# Reading an Acidic Helix: An Antibody Fv Against an Orf3-like Domain

Let's begin with a single aspartate. It sits on a helix of the target, close to glutamates and another aspartate, and it offers a binder a negative charge to answer. Around it the character changes quickly: a lysine nearby, then a greasy patch, then a loop with acids of its own. An antibody landing here has to satisfy all of that at once.

The target is the plasmid pRiA4b Orf3-like domain-containing protein, from bacteria. Our binder is an antibody Fv, a VH paired with a VL, and residues are numbered straight along each chain. Every structure and every verdict on binding here is computed, read from how a structure prediction model scores the interface; nothing is measured.

Target: MIWTLKIECEWGRHLEEECIRMIEIEEESTLYDLHLLIQKLVKFDNDHLFEFFRGRHFKNRKPLFSEDAWDFDYEKAIDNYHQMTLNEIYPLPKGLKLFYHFDFGDDWIFKITKSRKKPKSPDKDVEYPQLIESIGPSPQQYPIWEE

Starting design, VH then VL: VH: DVQLQESGPSLVKPSQTLSLTCSVTGDPSIIIGFSWIRKFPGNRLEYMGYVLNDGNTNYNPSLKSRISITRDTSKNQYYLDLNSVTTEDTATYYCANLLAFYWGQGTLVTVSA VL: DIVLTQSPATLSVTPGNSVSLSCRASQSVGNKLHWYQQKSHESPRLLIKYASRLESGIPSRFSGSGSGTDFTLSINSVETEDFGMYFCQQRDNRPTTFGGGTKLEIK

The predicted pose of the binder on its target:
């Protein structure tokens, strides 16, 4: 019921330091829920378009859905993200990872990996999703020039 | 928590353009795109269309070339223009997020000579 | 356009009783059917997404069922704050369309 995910910023125009977040999340969480969580975890303004894709590397994109009309119909992609759950996405085919791409100009790309940790029952005293480990500062979505 | 607030004239004359503004405050989680919906007298709802943050739009075919939905992301404002109105365009107008899950409070616009 | 037909148009109920509201689509919409409540002088409030998924913060006495063309919103043990209009919406095919509504009123 509760999974551990590793969320790692792999690319971004202004990425300067390692950014890794380990979280506990319900397996029934949607991709749209995950989008909102990532924005919150890295303190971004959620002010640009986003997409999810799969691949061996963030440069080797494969669509999550059929290769057909969804790539040009963003409304339907967002509608699907409100329905697709983590337990429907995982397990991925061998060697593929899930990626989250935010801001198609600055190319913020996060890799999402399901931990090998055994799934656990929800703790009634815990509000999920829960951040359990944090490495590195939040990236600066809009760097400030002071020099 | 997001708040959506419609504003604009409550009375428009036939053949004029109806222009409304949607102002957004609070949580930016709905910034991907915005929709306009209207409710006619008699409780009939009509989805008018949407605009995405990149400027792409989709309009209800029933409104075709009469409708324009635009945005100013620097002001967190979204706009509806409906050209050549008639008394049949009298309705309460709502803005909402892209999928229309969360709605503003609505503004009544009467089209009358 | 996909036509959504809601029935009955008006439903009178004594608080504490249970009711079911129907929405029928002119063609299959899969599970892309959503339910809203609108009280007098308020904006629509989302109750149910994708036929059966209860929106966060909505009381568990509300539930949805159905797929394809036939959908039902159920209210178990109606409370006085539940009176108002109920609309269904489909988002399977453009343009997005709404049902004509069911008015839930006190008997």
């Amino acid at each position: 019921m509760i999974w551990t995910l590793k969320i790692e910023c792999e690319w971004g125009r202004h990425l300067e330091e390692e950014c890794i977040r380990m979280i506990e999340i319900e397996e029934e969480s949607t991709l749209y829920d995950l989008h909102l969580l990532i924005q919150k975890l890295v303190k971004f303004d959620n002010d640009h378009l986003f997409e999810f894709f799969r691949g061996r590397h963030f440069k080797n994109r494969k669509p999550l859905f059929s290769e057909d009309a969804w790539d040009f119909d963003y409304e339907k992609a967002i509608d699907n993200y409100h329905q697709m759950t983590l337990n429907e996405i995982y397990p991925l085919p061998k060697g593929l990872k899930l990626f989250y791409h935010f801001d198609f100009g600055d190319d913020w790309i996060f890799k999402i990996t399901k931990s090998r940790k055994k799934p656990k029952s929800p703790d009634k005293d815990v509000e999920y999703p829960q951040l359990i480990e944090s490495i590195g500062p939040s990236p600066q979505q809009y760097p400030i020039w002071e020099e | 928590d997001v708040q959506l607030q419609e504003s604009g004239p409550s009375l428009v004359k036939p053949s004029q353009t109806l222009s409304l503004t949607c102002s957004v405050t609070g949580d930016p989680s709905i910034i991907i795109g915005f929709s306009w919906i209207r409710k006619f007298p008699g409780n009939r709802l009509e989805y008018m269309g949407y605009v995405l943050n990149d400027g792409n739009t989709n309009y209800n075919p029933s409104l075709k070339s009469r409708i324009s939905i635009t945005r100013d992301t620097s002001k967190n404002q979204y706009y509806l223009d409906l050209n050549s109105v008639t008394t049949e365009d009298t309705a309460t107008y709502y803005c909402a997020n892209l999928l229309a899950f969360y709605w503003g409070q609505g503004t009544l616009v009467t089209v009358s000579a | 356009d996909i036509v959504l037909t809601q029935s009955p148009a008006t439903l009178s109920v004594t608080p504490g009783n249970s009711v079911s509201l129907s929405c029928r689509a002119s063609q299959s919409v899969g599970n892309k059917l959503h339910w809203y409540q609108q009280k007098s002088h308020e904006s629509p409030r989302l109750l149910i997404k994708y036929a059966s998924r209860l929106e966060s913060g909505i009381p568990s006495r509300f539930s949805g069922s159905g797929s394809g063309t036939d959908f039902t919103l159920s209210i178990n043990s109606v409370e006085t704050e539940d009176f108002g209009m109920y609309f269904c919406q489909q988002r399977d095919n453009r343009p997005t369309t709404f049902g004509g509504g069911t008015k839930l009123e006190i008997k």

That aspartate is target Asp79. In the starting model, VL Lys32 forms a salt bridge with it and VL Tyr50 hydrogen-bonds to it. VL Arg91 and Arg94 face target Glu75, while VH Ile32 covers the greasy patch around target Phe50. This design is our first incumbent, and each variant is judged against the incumbent of its moment.

## The VH loops over helix and loop

The first variant makes two changes in VH: serine 29 to alanine and leucine 99 to arginine. Ser29 gives a backbone hydrogen bond to target Tyr32; Leu99 packs against target Ile78, Asp79 and His82. What would you guess? The modelled interaction gets much weaker, and the incumbent stays. The model no longer places the complex with confidence, so there are no new contacts to read. A likely factor is the bulky charge replacing a greasy side chain beside Ile78, though the two changes are not separated.

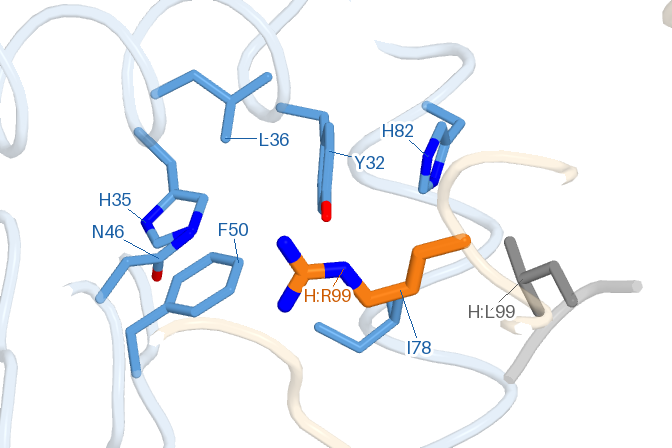
VH leucine 99 to arginine, laid onto the earlier design's pose, with the old side chain gray, the new one orange and target residues including Tyr32, Ile78 and His82 blue. Throughout, dashed lines are the polar contacts of just the one model drawn; the text counts only contacts that most of the models share.

Next, VH aspartate 54 to glutamate joins VL arginine 94 to proline. Asp54 packs on target Leu49, and Arg94 holds a salt bridge with target Asp73 and Glu75. Again the modelled interaction weakens by a large margin, and the incumbent is kept. With no trustworthy pose, we can only infer: proline carries no charge to offer those two acids, which probably hurts. The glutamate's share is unknown.

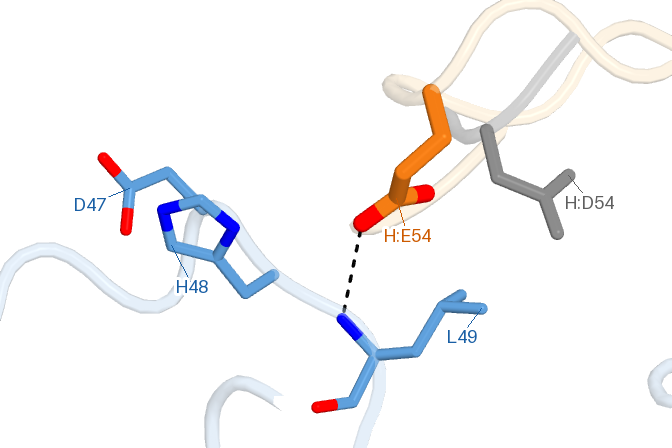
VH aspartate 54 to glutamate, shown with target Asp47, His48 and Leu49.

## The greasy patch and Asp79

Now two central positions together: VH isoleucine 32 to proline and VL tyrosine 50 to arginine. Ile32 packs on target Tyr32, Phe50 and Tyr74. Tyr50 hydrogen-bonds to Asp79, through both its side chain and its backbone, and packs on Asp79, His82 and Gln83. This variant's modelled interaction is plainly weaker, so it is set aside. The binding pose is uncertain. Proline's rigid ring may suit the VH loop poorly, but the pair leaves the blame open.

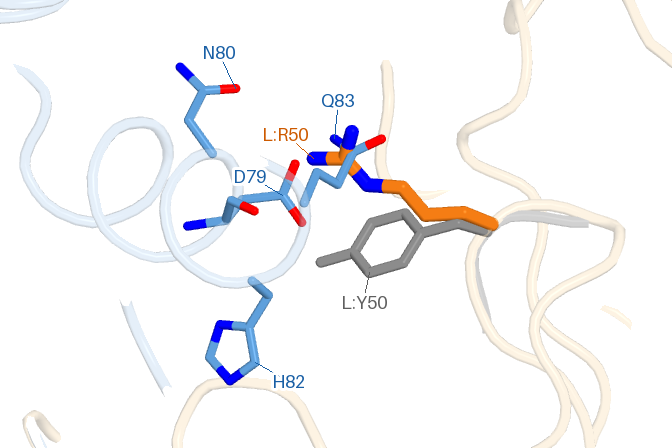
VL tyrosine 50 to arginine, laid onto the earlier design's pose, with target Asp79, Asn80, His82 and Gln83.

The same two positions change again, this time VH isoleucine 32 to methionine and VL tyrosine 50 to glutamine, with the same starting contacts at stake. The modelled interaction gets far weaker, and we keep the incumbent. No dependable contacts emerge. Glutamine is polar but lacks tyrosine's aromatic ring, a plausible loss beside His82.

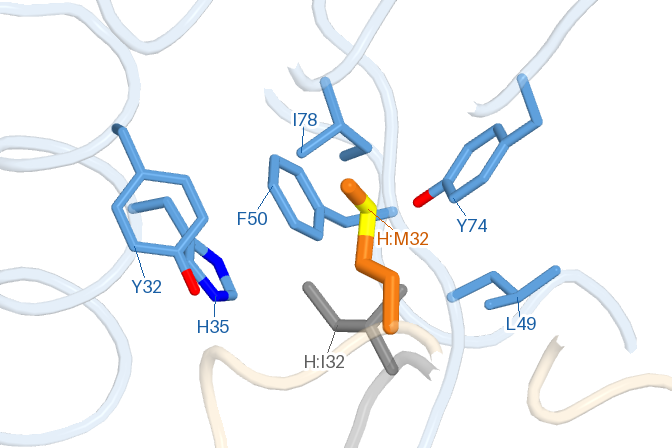
VH isoleucine 32 to methionine, laid onto the earlier design's pose, with target Tyr32, Leu49, Phe50 and Tyr74 among the residues drawn.

Here is a useful control: VH isoleucine 32 to methionine by itself. The old side chain touches target Tyr32, Phe50 and Tyr74. This time the modelled interaction holds about level, and with no gain the incumbent remains. Met32 packs on Leu49, Phe50 and Tyr74, trading Tyr32 for Leu49. Both side chains are greasy, which probably explains the tolerance. The previous collapse therefore points towards the glutamine, or towards the two changes combined.

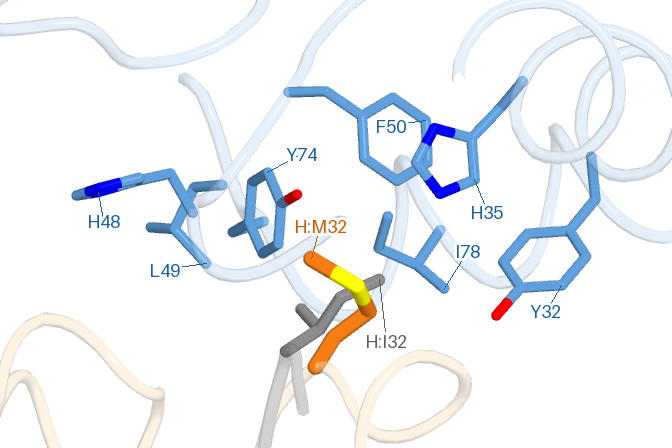
VH isoleucine 32 to methionine as a lone change, with target Tyr32, Leu49, Phe50 and Tyr74 among the residues drawn.

Three changes come next: VH serine 29 to threonine, VH tyrosine 50 to phenylalanine and VL tyrosine 50 to glycine. Ser29 supplies the backbone hydrogen bond to target Tyr32, VH Tyr50 packs on Glu75, and VL Tyr50 makes its contacts with Asp79, His82 and Gln83. The modelled interaction becomes much weaker; the incumbent survives. The prediction gives no reliable view of the new interface. Glycine has no side chain with which to reach Asp79, a probable contributor, but three changes share this result.

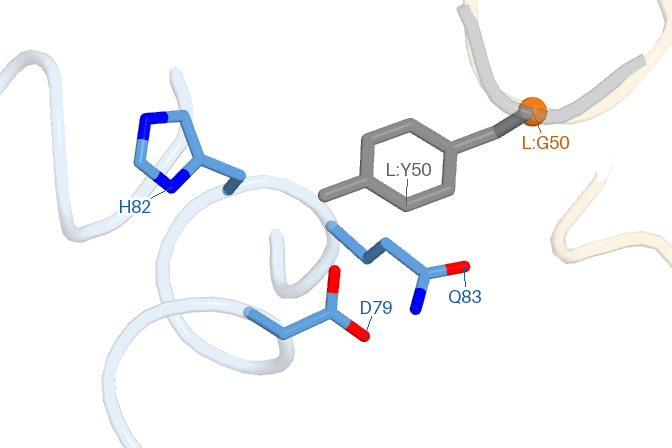
VL tyrosine 50 to glycine, laid onto the earlier design's pose, with target Asp79, His82 and Gln83.

Another triple: VH leucine 52 to isoleucine, VL tyrosine 50 to phenylalanine and VL arginine 53 to lysine. Leu52 packs on target Tyr74. VL Tyr50 bonds to Asp79 as before, and Arg53 hydrogen-bonds to the backbone of His82 while packing on Gln83. These look like gentle swaps, yet the modelled interaction weakens greatly, and none is adopted. The pose is again unreliable. Phenylalanine keeps the ring but loses the hydroxyl, so its side chain cannot hydrogen-bond to Asp79; that may matter, without accounting for everything.

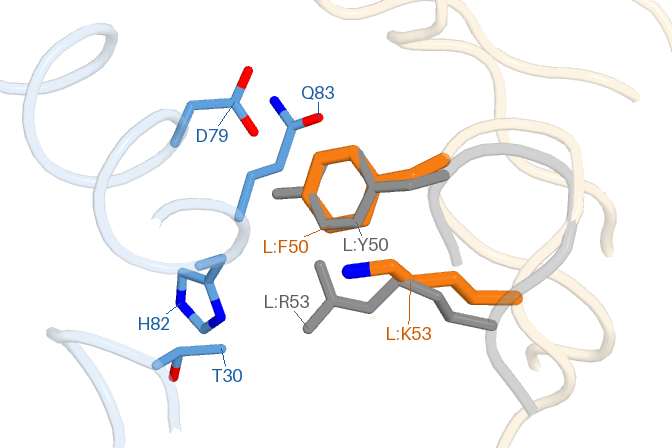
VL tyrosine 50 to phenylalanine and VL arginine 53 to lysine, with target Thr30, Asp79, His82 and Gln83.

## The Glu75 side

We move along the VL to a single change, threonine 96 to arginine. Thr96 has no steady contact with the target. The modelled interaction is essentially unchanged, so the incumbent stays in place. Arg96 does form a salt bridge with target Glu75, while VH Ile32 loses its packing on Tyr32. Perhaps the new charge pairing is offset by that loss, but the contacts alone don't settle it.

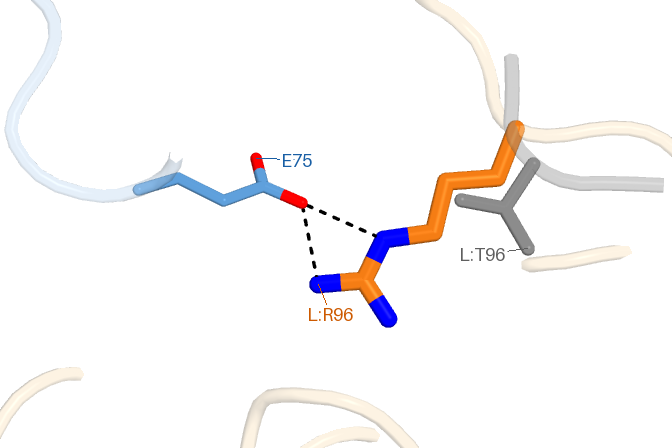
VL threonine 96 to arginine, with target Glu75.

## From Lys76 to Gln83

Now VH serine 29 to lysine pairs with VL lysine 32 to arginine. Ser29 has its backbone bond to target Tyr32; Lys32 has its salt bridge with Asp79 and packs on Gln83. The modelled interaction gets stronger, and this variant becomes the incumbent, both changes carried forward. VH Lys29 now makes its backbone hydrogen bond to Asn46. VL Arg32 keeps the Asp79 salt bridge, hydrogen-bonds to Asn80 and packs on Lys76, despite the like charges there. Arginine's larger charged group probably helps it serve several neighbours, though lysine 29 may share the credit.

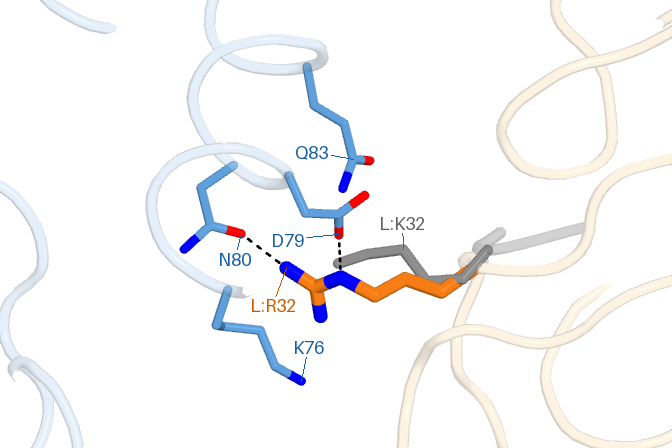
VL lysine 32 to arginine, with target Lys76, Asp79, Asn80 and Gln83.

On that new background, two VL changes: asparagine 31 to glutamine and arginine 53 to asparagine. Asn31 hydrogen-bonds to target Gln83, and Arg53 to the backbone of the same residue. The modelled interaction is weaker, and the incumbent keeps its place. Neither new side chain holds a steady contact. Asparagine is shorter than arginine, which may leave Gln83 out of reach, but the two losses arrive together.

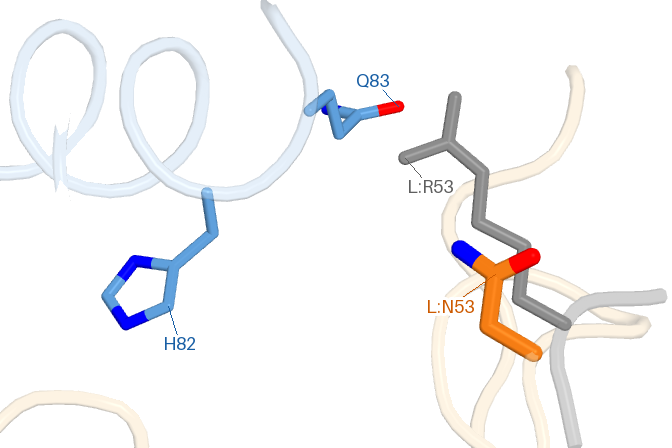
VL arginine 53 to asparagine, with target His82 and Gln83.

VH isoleucine 30 to serine now comes with VL tyrosine 50 to arginine. Ile30 offers a backbone hydrogen bond to target Tyr32, and Tyr50 has its familiar contacts with Asp79, His82 and Gln83. We have met this arginine before, in other company. Here the modelled interaction grows stronger, and both changes enter the incumbent. Ser30 keeps the backbone bond and packs on Leu36. Arg50 forms a salt bridge with Asp79, hydrogen-bonds to Asn80 and packs on Gln83; VL Arg32 also gains a salt bridge with Glu67. Extra positive charge facing acids is a reasonable explanation, but serine 30 could contribute.

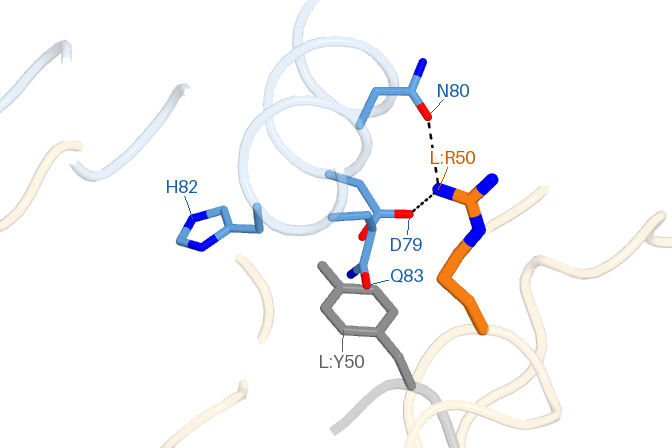
VL tyrosine 50 to arginine, with target Asp79, Asn80, His82 and Gln83.

## Between Phe50 and the acids

VH isoleucine 32 to leucine is tried with VL arginine 32 to glutamine. Ile32 now packs on target Tyr32, Phe50 and Ile78. Arg32 bridges Glu67 and Asp79, bonds to Asn80 and lies against Lys76. The modelled interaction drops sharply in strength, leaving the incumbent untouched. No pose can be trusted. Glutamine cannot form those salt bridges, so the lost charge is a fair suspect; leucine's effect stays hidden.

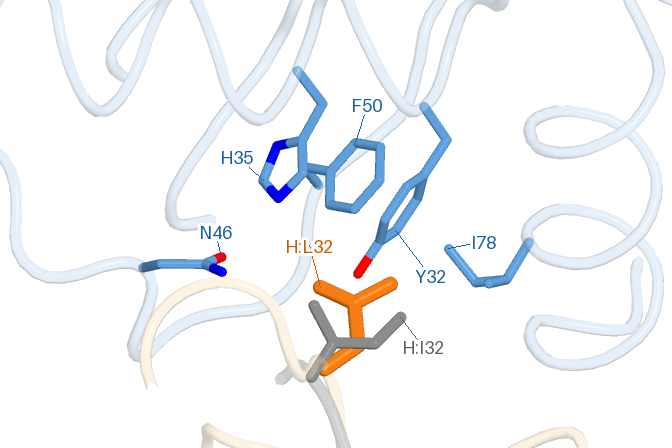
VH isoleucine 32 to leucine, with target Tyr32, Asn46, Phe50 and Ile78 among the residues drawn.

The greasy patch meets a charge in the next variant: VH isoleucine 32 to lysine, with VL arginine 50 back to tyrosine. Ile32's packing is at stake, as are Arg50's contacts with Asp79, Asn80 and Gln83. The modelled interaction is far weaker, and neither change is kept. Yet the contacts are legible. Lys32 hydrogen-bonds to Asn46, including its backbone, and to the backbone of His48, while packing on Leu49 and Phe50. Tyr50 recovers its bonds to Asp79. Burying a charge among greasy residues may cost more than those bonds repay, but the tyrosine clouds the reading.

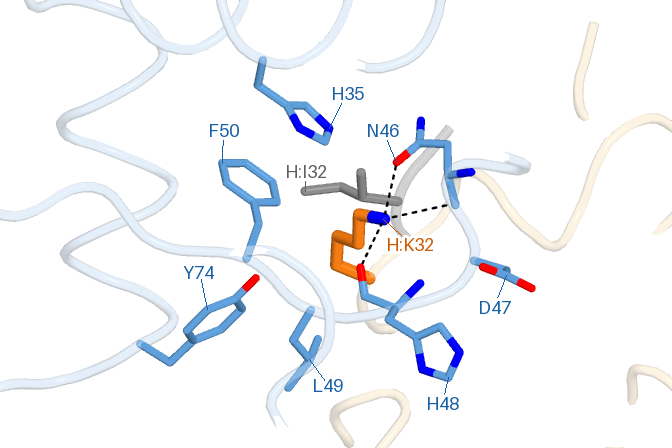
VH isoleucine 32 to lysine, with target Asn46, His48, Leu49 and Phe50 among the residues drawn.

## Glu75 and Asp73

VL threonine 96 to arginine returns, alone, on the current background. Thr96 makes only marginal contact with target Glu75. The modelled interaction gets stronger this time, and Arg96 joins the incumbent. It forms a salt bridge with both Asp73 and Glu75, and VH Leu98 and Leu99 now pack on Glu75. VL Arg94 gives up its own bridge to Glu75. Reaching a second acid may be what differs from the earlier attempt; certainly the same change can depend on its surroundings.

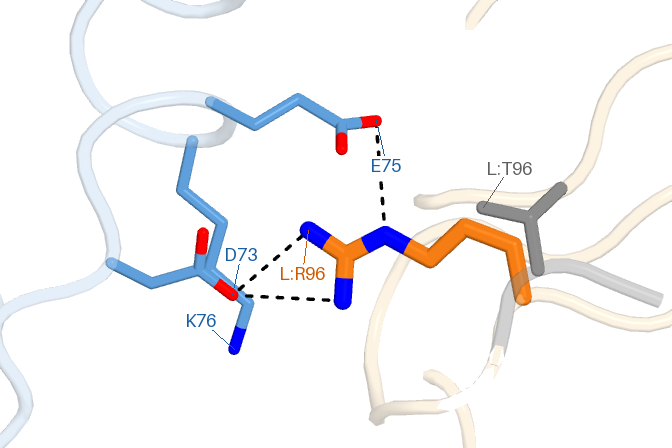
VL threonine 96 to arginine, with target Asp73, Glu75 and Lys76.

## The charges around Asp79

Two VL arginines change: arginine 32 to lysine, and arginine 96 back to threonine. The first bridges target Glu67 and Asp79; the second bridges Asp73 and Glu75. The modelled interaction becomes much weaker, so both arginines stay. Lys32 keeps only faint contact with Glu67, Asp79 and Asn80, and Thr96 hardly meets Glu75. Lysine has the same charge but a smaller charged group, perhaps too small to serve all these partners. The threonine undoes a helpful step, so it likely shares the loss.

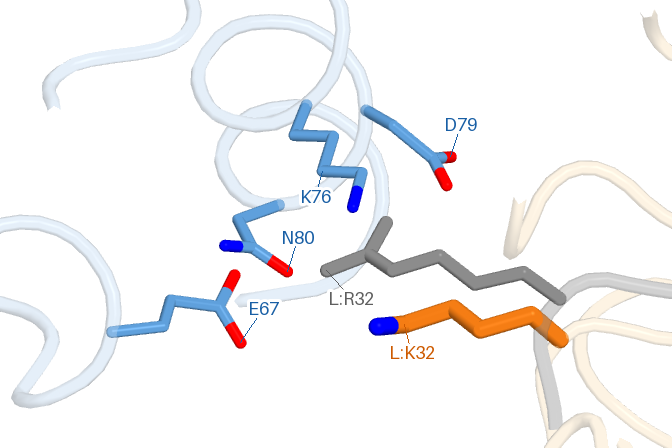
VL arginine 32 to lysine, with target Glu67, Lys76, Asp79 and Asn80.

Then the cleanest question about VL position 50: arginine 50 to tyrosine, alone. Arg50 has its salt bridge with target Asp79, its bond to Asn80 and its packing on Gln83. The modelled interaction weakens plainly, and arginine remains in the incumbent. Tyr50 does bond to Asp79 and packs on His82 and Gln83, so this is no empty contact. What it lacks is positive charge, the likeliest reason it falls short.

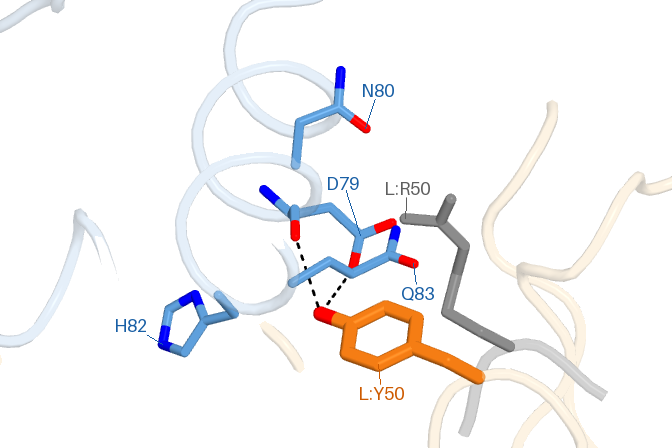
VL arginine 50 to tyrosine, with target Asp79, Asn80, His82 and Gln83.

## The loop from Asp45 to Leu49

Across on VH, three changes come together: proline 28 to serine, asparagine 53 to isoleucine and aspartate 54 to asparagine. Pro28 has no steady contact. Asn53 hydrogen-bonds to the backbone of target Asn46 and packs on Asp47, while Asp54 packs on Leu49. The modelled interaction gets stronger, and all three changes are carried forward. Ile53 drops the hydrogen bond and packs on Asp47 and His48; Asn54 still packs on Leu49; Ser28 remains without contact. VH Lys29 loses a salt bridge with Asp45. Removing a negative charge near an acidic loop may help, but nothing here isolates it.

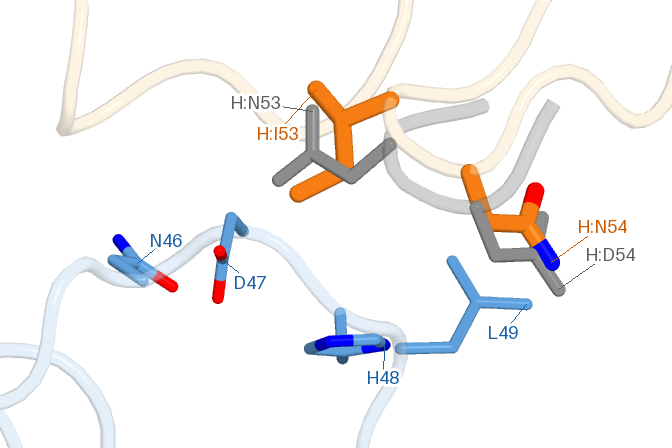
VH asparagine 53 to isoleucine and aspartate 54 to asparagine, with target Asn46, Asp47, His48 and Leu49.

## The assembled interface

That variant is the overall best, and its modelled interaction is far stronger than the starting design's. It carries serine 28, lysine 29, serine 30, isoleucine 53 and asparagine 54 in VH, with arginines 32, 50 and 96 in VL.

Final design, VH then VL: VH: DVQLQESGPSLVKPSQTLSLTCSVTGDSKSIIGFSWIRKFPGNRLEYMGYVLINGNTNYNPSLKSRISITRDTSKNQYYLDLNSVTTEDTATYYCANLLAFYWGQGTLVTVSA VL: DIVLTQSPATLSVTPGNSVSLSCRASQSVGNRLHWYQQKSHESPRLLIKRASRLESGIPSRFSGSGSGTDFTLSINSVETEDFGMYFCQQRDNRPRTFGGGTKLEIK

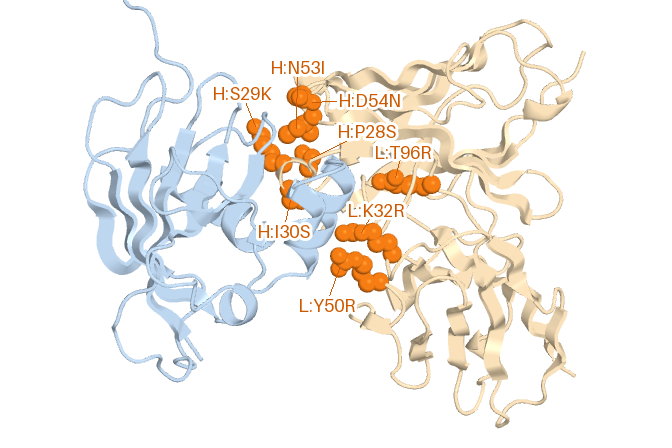
The whole final complex, with the target pale blue, the binder pale orange and the side chains that differ from the start shown as orange spheres.

## What this target wants from a binder

The predictions favor positive charge from VL towards the target's acids. Position 50 gives the clearest lesson: on the later background, arginine outperforms tyrosine in a direct swap. Arginine 96 helps there too, though it was neutral on the starting background. At position 32 arginine looks best for Glu67 and Asp79; lysine and glutamine both accompany large losses, but never alone. Arginines 91 and 94 also face the acids, and arginine 53 seems worth keeping for Gln83, with its replacements tested only in company.

From VH, the predictions favor a greasy side chain at position 32, against Phe50 and its neighbours. Isoleucine serves well and methionine matches it at the start; proline, leucine and lysine all appear in losing combinations, so their individual costs are uncertain. Leucines 98 and 99 cover Ile78 and the helix beside it, and arginine at 99 is a doubtful choice. Near the Asp45 to Leu49 loop, isoleucine 53 and asparagine 54 are favored as a set with serine 28.

What to avoid, then, is giving up positive charge opposite the acids, or putting charge into the greasy patch. And a change that fails in one background deserves a second look in another.